Side-chain replacements in a minibinder against NAD(P)H-quinone oxidoreductase subunit N

A phenylalanine on a helix, about one turn from a glutamate, was the landmark of this site on subunit N of NAD(P)H-quinone oxidoreductase from Cyanophyceae. The binder was a 78-residue minibinder. All structures and effects on binding were computed with a model, not measured.

Target sequence: MPLLNLVLDNGSRFVADVEKHSSIALWAPPEGGIEGNYQRRLRGIGYRTQIITAKGLGDISRFLLESHGVRPAHLGKKDKRVFTLPPELAIYMDTLPASAKGFVLWIIEGKVLSLFELESLVGLPAAVPKLKVIVEVGSDYNIRWMPLEQAVSKMAEGR

Starting binder: SEAERRARVAERVAKLREMVAKVRQLVRDVLPPGDPKRQRYLDKLDAAERRVNASDDEQDLKAVLNALFAYIGEVNAN

The predicted pose of the binder on its target:
């Protein structure tokens, strides 16, 4: 039988860091697969998750500020406004069950993202309650992660 | 290189000017003219625009970006 080394605390630390920092940079092994365990752990504790390629996002700063709804003519009382998320993310957040801890946007192939786009992803959870962001920014033999803001700062220093 | 840094600063400035304008419109759409919070956020956005226009510092521009996301979240929470 193969020897199985389960490192439960690695999964627990990952979840704790996601909850603490809201935006995480991640390096997954090139063969893939092990990050799927971390995705399942997030779902297991109550998150909904969506995996998307970085190429599919377009200019992220535009996502936050595009209005895609019909705005009523204004009347005396404060109205709810439709704002400024991509339609798919807005739908996911609007339909998030009350029992869910939050929503995780898991972005793969993030090497194509500019520093400004990465900086925007650092800030996005402040604009969208219950949102967590994971960005795969590269690969490494061992899975590793850090706060996205820290990773972006290191990239800015080296570029 | 310095040329690369200047290009990054210029791109950030351009995008942040666009974001300030869009957040200003968000404030006007969400907060009615009599709401005291409306002028407070418009003043914050005026200050943010002045920082963007005056800054050559990538960390300062990053701070403005983070503030704009916070304003969006605060304004939408009303």
């Amino acid at each position: 039988m193969p020897l199985l080394n389960l490192v439960l605390d690695n999964g627990s630390r990952f979840v704790a860091d996601v909850e603490k920092h809201s935006s995480i940079a991640l390096w997954a092994p090139p063969e893939g697969g092990i990050e799927g365990n971390y995705q399942r752990r997030l779902r297991g504790i109550g998150y909904r998750t969506q995996i998307i390629t970085a190429k599919g996002l377009g200019d992220i700063s535009r996502f936050l500020l595009e209005s895609h709804g019909v705005r009523p003519a204004h009347l005396g009382k404060k109205d709810k406004r439709v704002f400024t998320l991509p339609p798919e993310l807005a739908i996911y957040m609007d339909t998030l069950p009350a029992s869910a801890k939050g929503f995780v946007l898991w972005i793969i192939e993030g090497k194509v993202l500019s520093l400004f786009e990465l900086e925007s992803l650092v800030g996005l959870p402040a604009a969208v309650p219950k949102l967590k962001v994971i960005v795969e920014v590269g690969s490494d033999y061992n899975i590793r992660w850090m706060p996205l803001e820290q990773a972006v700062s290191k990239m800015a220093e080296g570029r | 290189s310095e040329a690369e840094r200047r290009a990054r600063v210029a791109e950030r400035v351009a995008k942040l000017r666009e974001m300030v304008a869009k957040v200003r419109q968000l404030v006007r759409d969400v907060l009615p003219p009599g709401d005291p919070k409306r002028q407070r956020y418009l003043d914050k956005l005026d200050a943010a625009e002045r920082r963007v226009n005056a800054s050559d510092d990538e960390q300062d521009l990053k701070a403005v970006l983070n503030a704009l996301f916070a304003y969006i979240g605060e304004v939408n929470a009303n």

In the starting model, binder helix 1 laid Arg12 and Lys15 against target Phe116, and Met19 and Lys22 against target Leu65. From helix 3, the binder's own Leu65 met target Phe116 and Glu119, while binder Phe69 covered target Leu64, Ser120, Gly123 and Leu124. Each mutant was made from, and compared with, the best design so far, called the incumbent.

1. Arginine in place of binder Lys22 ranked about the same as the starting design. The lysine had formed a salt bridge with target Glu66, whereas the arginine rested against that residue and hydrogen-bonded to the backbone of target Leu65. Binder Asn78 also lost its backbone hydrogen bond to target Lys78. The exchange was apparently even, and it was not kept.

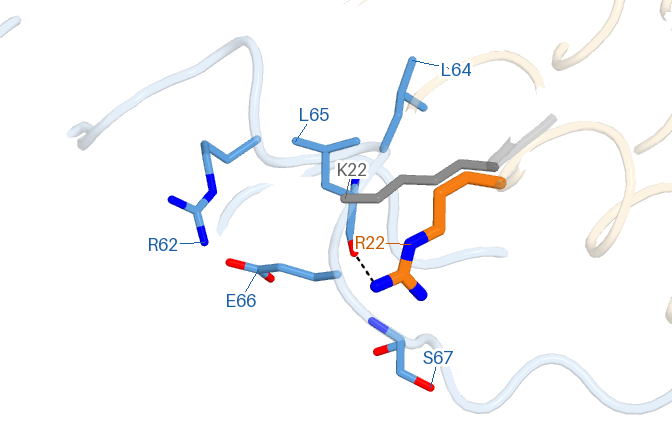
Arginine (orange) in place of binder Lys22 (gray), with target residues including Leu65 and Glu66 in blue. Here and below, any dashes link polar atoms that lie close in one sampled model; the text follows the consensus of the predictions, so the two can differ.

2. Isoleucine in place of binder Leu16, with arginine in place of Lys62, left predicted binding essentially unchanged. Position 16 still only grazed target Phe116. The salt bridge from position 62 moved from target Glu149 to Glu119, binder Asn66 gained a hydrogen bond to Glu149, and binder Asn78 lost its backbone bond. Polar contacts seemed merely reshuffled, and the incumbent stayed.

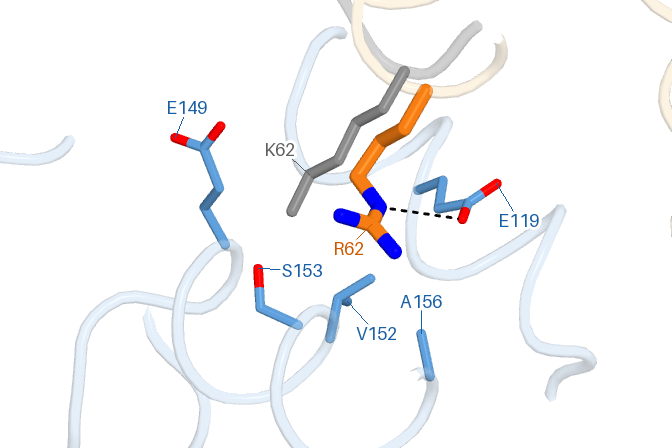
Arginine in place of binder Lys62, with target Glu119, Glu149 and Ser153.

3. With alanine in place of binder Leu65, the mutant was predicted to bind far worse. The leucine had lain against target Phe116 and Glu119, and without it the binder could not be placed reliably. A methyl group was probably too small to fill that space.

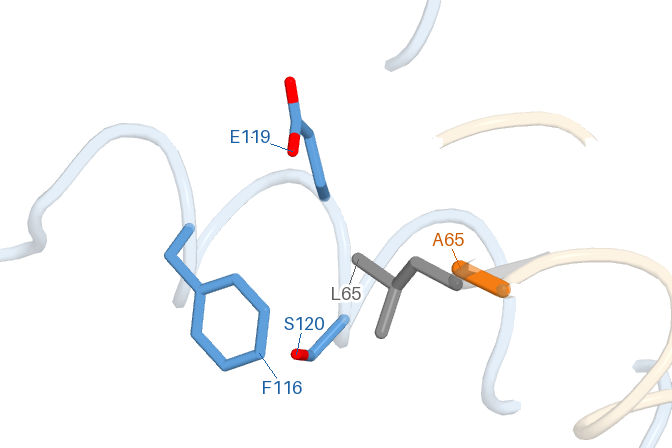
Alanine in place of binder Leu65, with target Phe116, Glu119 and Ser120.

4. Leucine in place of Lys15, on binder helix 1, ranked far worse. Lysine can lay its long chain along an aromatic ring such as target Phe116 while keeping its charged tip in polar surroundings. Leucine cannot do both, which may have mattered, though there was no dependable model of the mutant complex to check.

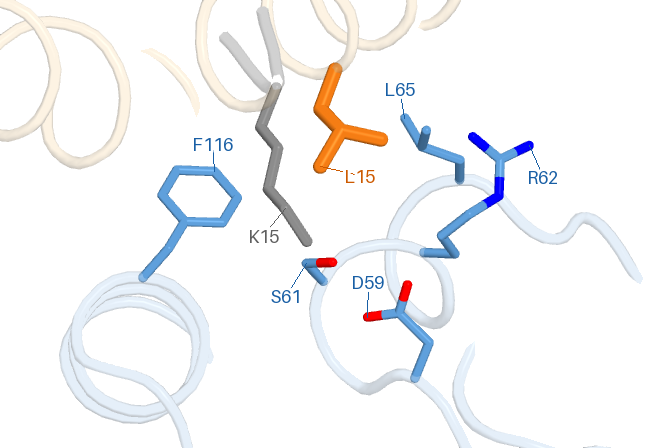
Leucine in place of binder Lys15, with target Asp59, Ser61 and Phe116.

5. Valine in place of binder Arg12, together with tyrosine in place of the terminal Asn78, ranked worse. Arg12 had covered target Phe116 and paired with Glu119, while Asn78 had made the backbone bond to target Lys78. The mutant's placement was uncertain. Losing the salt bridge was a plausible cause, but neither replacement was tested alone.

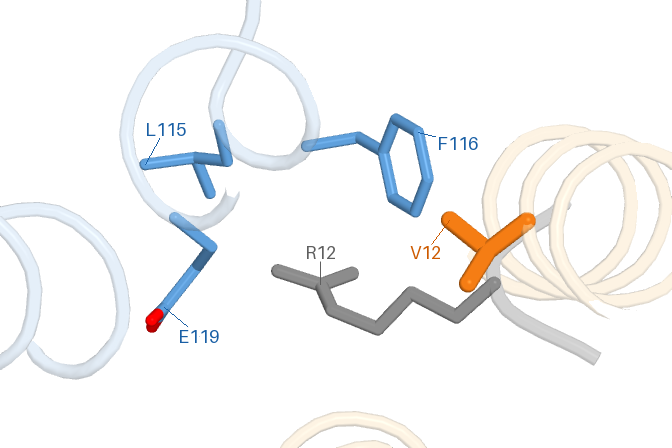
Valine in place of binder Arg12, with target Leu115, Phe116 and Glu119.

6. Valine in place of binder Leu65 was predicted to bind much worse, and no clear binding mode emerged. Being hydrophobic was evidently not enough. Valine is shorter than leucine and less suited to a helix, so it may have failed to reach target Phe116 and Glu119.

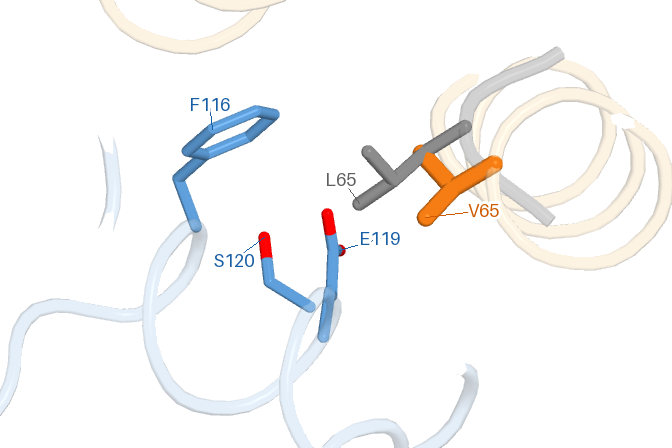
Valine in place of binder Leu65, with target Phe116, Glu119 and Ser120.

7. A mutant with glutamine in place of binder Leu16 and leucine in place of Glu18 ranked about level with the incumbent. Gln16 made fuller contact with target Phe116, while Leu18 gave up the glutamate's faint touch on target Arg62. The backbone bond of binder Asn78 again disappeared. These small changes may have offset each other, and neither replacement was kept.

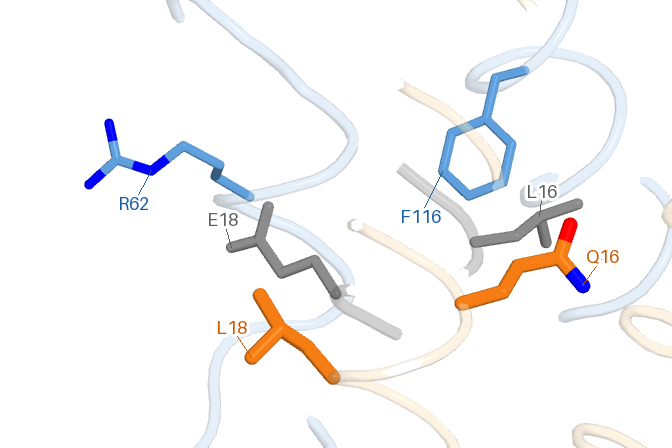
Glutamine in place of binder Leu16 and leucine in place of Glu18, with target Arg62 and Phe116.

8. Isoleucine in place of binder Val23, combined with alanine in place of Leu65, ranked far worse. Val23 had only brushed target Leu65, and the mutant gave no trustworthy complex. The alanine alone had done similar damage in mutant 3, so the larger side chain on helix 1 brought no evident rescue.

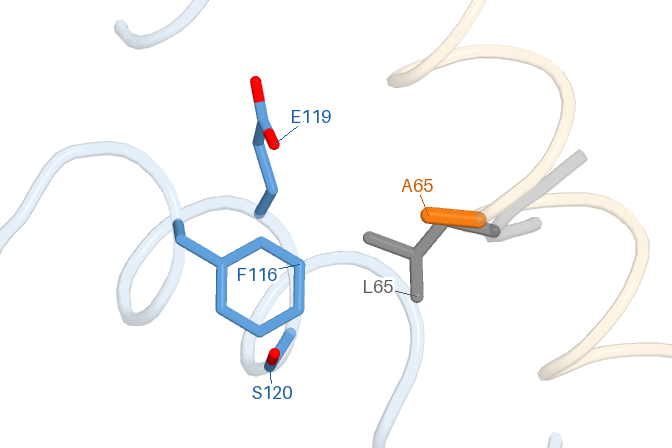
Alanine in place of binder Leu65, shown with target Phe116, Glu119 and Ser120.

9. Tyrosine in place of Asn66, on binder helix 3, was predicted to bind far better and became the incumbent. The asparagine had hardly reached the target, but the tyrosine settled against target Glu119, Val122 and Glu149. Its ring probably covered the valine and the glutamates' carbon chains, with a hydroxyl suited to the polar surroundings. Binder Phe69 also gained contact with target Ala127, while binder Lys62 stopped leaning on target Glu149 and the Asn78 bond was lost.

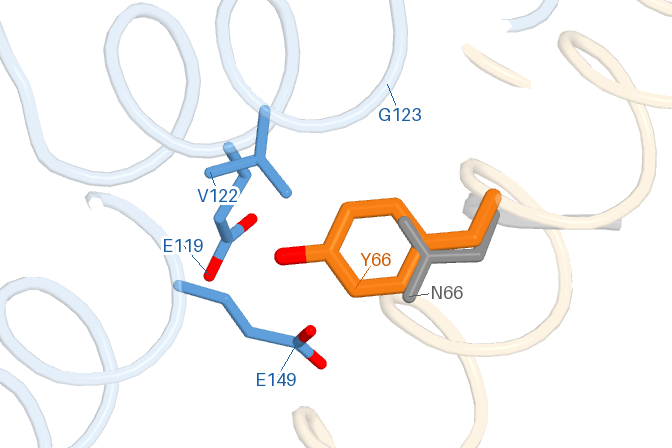
Tyrosine in place of binder Asn66, with target Glu119, Val122, Gly123 and Glu149.

10. Asparagine in place of binder Leu65 ranked far worse than the new incumbent. It still touched target Phe116 but no longer Glu119, and fresh contact between binder Leu16 and Phe116 did not compensate. A polar amide was likely a poor substitute for leucine's hydrocarbon surface.

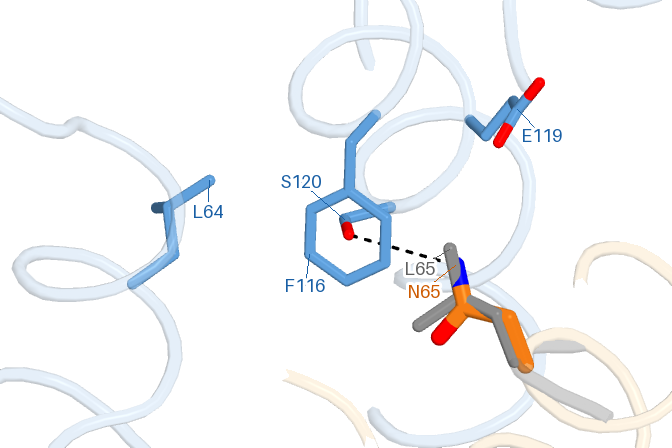
Asparagine in place of binder Leu65, with target Leu64, Phe116 and Glu119.

11. With methionine in place of binder Arg8 and glutamate in place of Lys15, predicted binding was far worse. Arg8 had sat near the like charge of target Arg159, and Lys15 against target Ser61 and Phe116. Reversing the charge at position 15 may have outweighed any relief from repulsion, but the mutant had no reliable placement and the two effects were not separated.

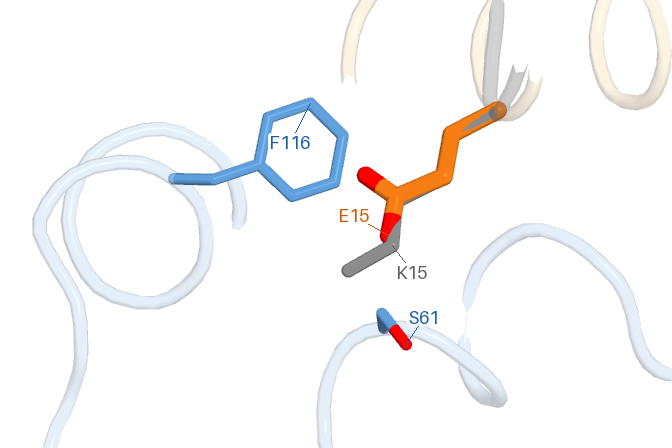
Glutamate in place of binder Lys15, laid onto the earlier design's pose, with target Ser61 and Phe116.

12. Arginine in place of binder Lys62, plus alanine in place of Phe69, ranked better, and both were carried forward. The arginine added a salt bridge to target Glu119 and contact with Val152. Ala69 sat against target Leu64 and Gly123, where the ring had spanned Ser120, Gly123, Leu124 and Ala127. The binder shifted, and its Glu18 paired with target Arg62. A smaller residue may have let the helices settle differently, but neither replacement could take sole credit: the alanine was never tried alone, and the arginine had been part of the neutral mutant 2.

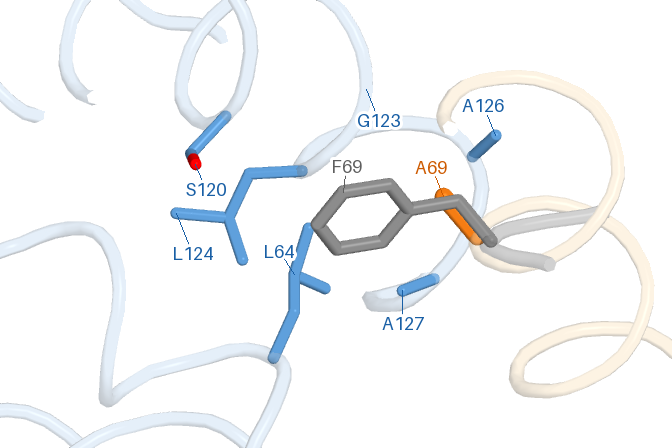
Alanine in place of binder Phe69, with target Leu64, Ser120, Gly123 and Ala127.

13. Arginine in place of binder Leu65 was predicted to bind much worse than this incumbent. No convincing complex was found, presumably because a long, charged side chain did not fit the leucine's place against target Phe116, even with Glu119 nearby.

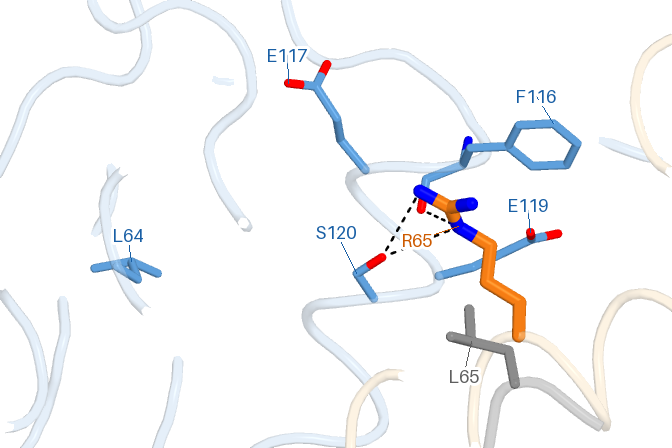
Arginine in place of binder Leu65, with target Phe116, Glu117 and Glu119.

14. Leucine in place of binder Lys15 and methionine in place of Asn76 together ranked far worse. Lys15 had hydrogen-bonded to target Ser61 and lain on Phe116, while Asn76 had skimmed target Val82. The binder now docked differently, with Leu15 at target Pro129 and Lys130 and Met76 at target Ser120. Given mutant 4, loss of the lysine was the likelier cause.

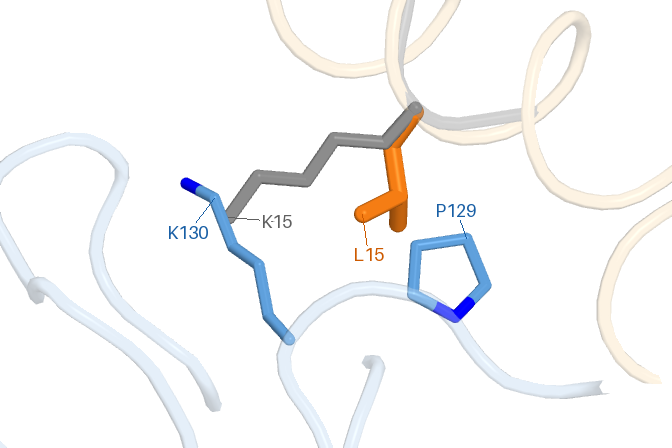
Leucine in place of binder Lys15, with the old binder laid onto the new pose beside target Pro129 and Lys130.

15. Glutamine in place of binder Leu65, along with histidine in place of Tyr66, was predicted to bind far worse. The original pair had covered target Phe116, Glu119, Val122 and Glu149. More polar side chains probably weakened that patch, although the mutant's position was too uncertain to assign blame to either.

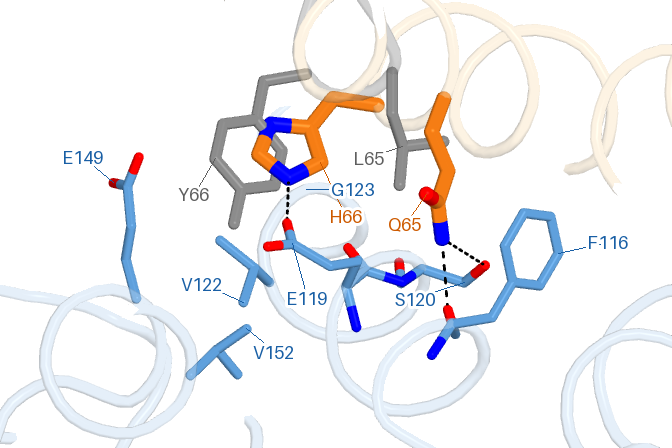
Glutamine in place of binder Leu65 and histidine in place of Tyr66, with target Phe116, Glu119, Val122 and Glu149.

16. Phenylalanine in place of binder Leu65 ranked much worse. The ring met target Leu64, Glu119 and Ser120 but left Phe116. As the binder shifted, its Asn76 reached target Lys80 and its Lys15 lost the hydrogen bond to target Ser61. The extra bulk seemed to push the interface out of register.

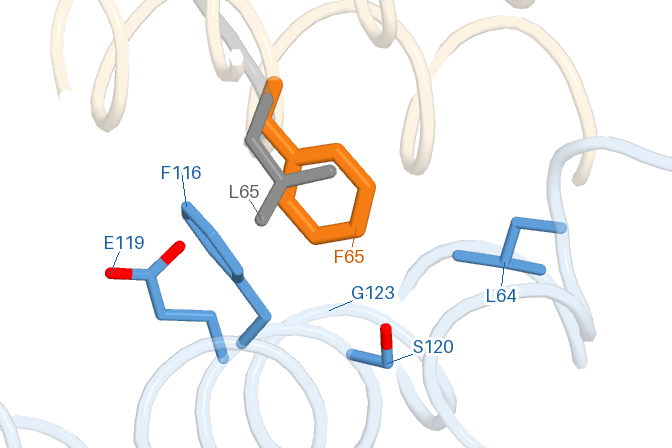
Phenylalanine in place of binder Leu65, with target Leu64, Phe116, Glu119 and Ser120.

The best design was mutant 12, which carried arginine in place of Lys62, tyrosine in place of Asn66 and alanine in place of Phe69. It ranked far better than the start, and its interface was predicted with confidence.

Final binder: SEAERRARVAERVAKLREMVAKVRQLVRDVLPPGDPKRQRYLDKLDAAERRVNASDDEQDLRAVLYALAAYIGEVNAN

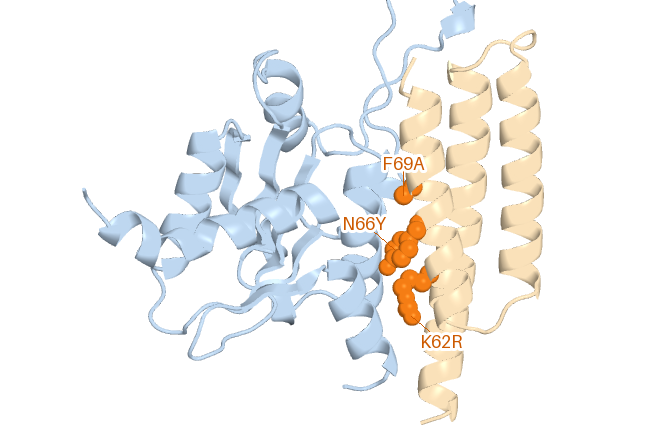
The final complex, with the target pale blue, the binder pale orange and the side chains that differ from the start as orange spheres.

The predictions favored a binder that held target Phe116 with leucine at position 65 and lysine at position 15, the latter also bonding to target Ser61. Tyrosine at binder position 66, spread over target Glu119, Val122 and Glu149, gave the clearest gain. Arginine at 62 and a small residue at 69, facing target Gly123, were favored as a pair. Supporting contacts came from binder Arg12 and Glu18, paired with target Glu119 and Arg62 respectively, and from the hydrophobic binder residues Met19, Leu26 and Ile72. The changes to avoid were smaller, polar, charged or aromatic substitutes for binder Leu65, and giving up binder Lys15, since every such mutant was predicted to bind far worse.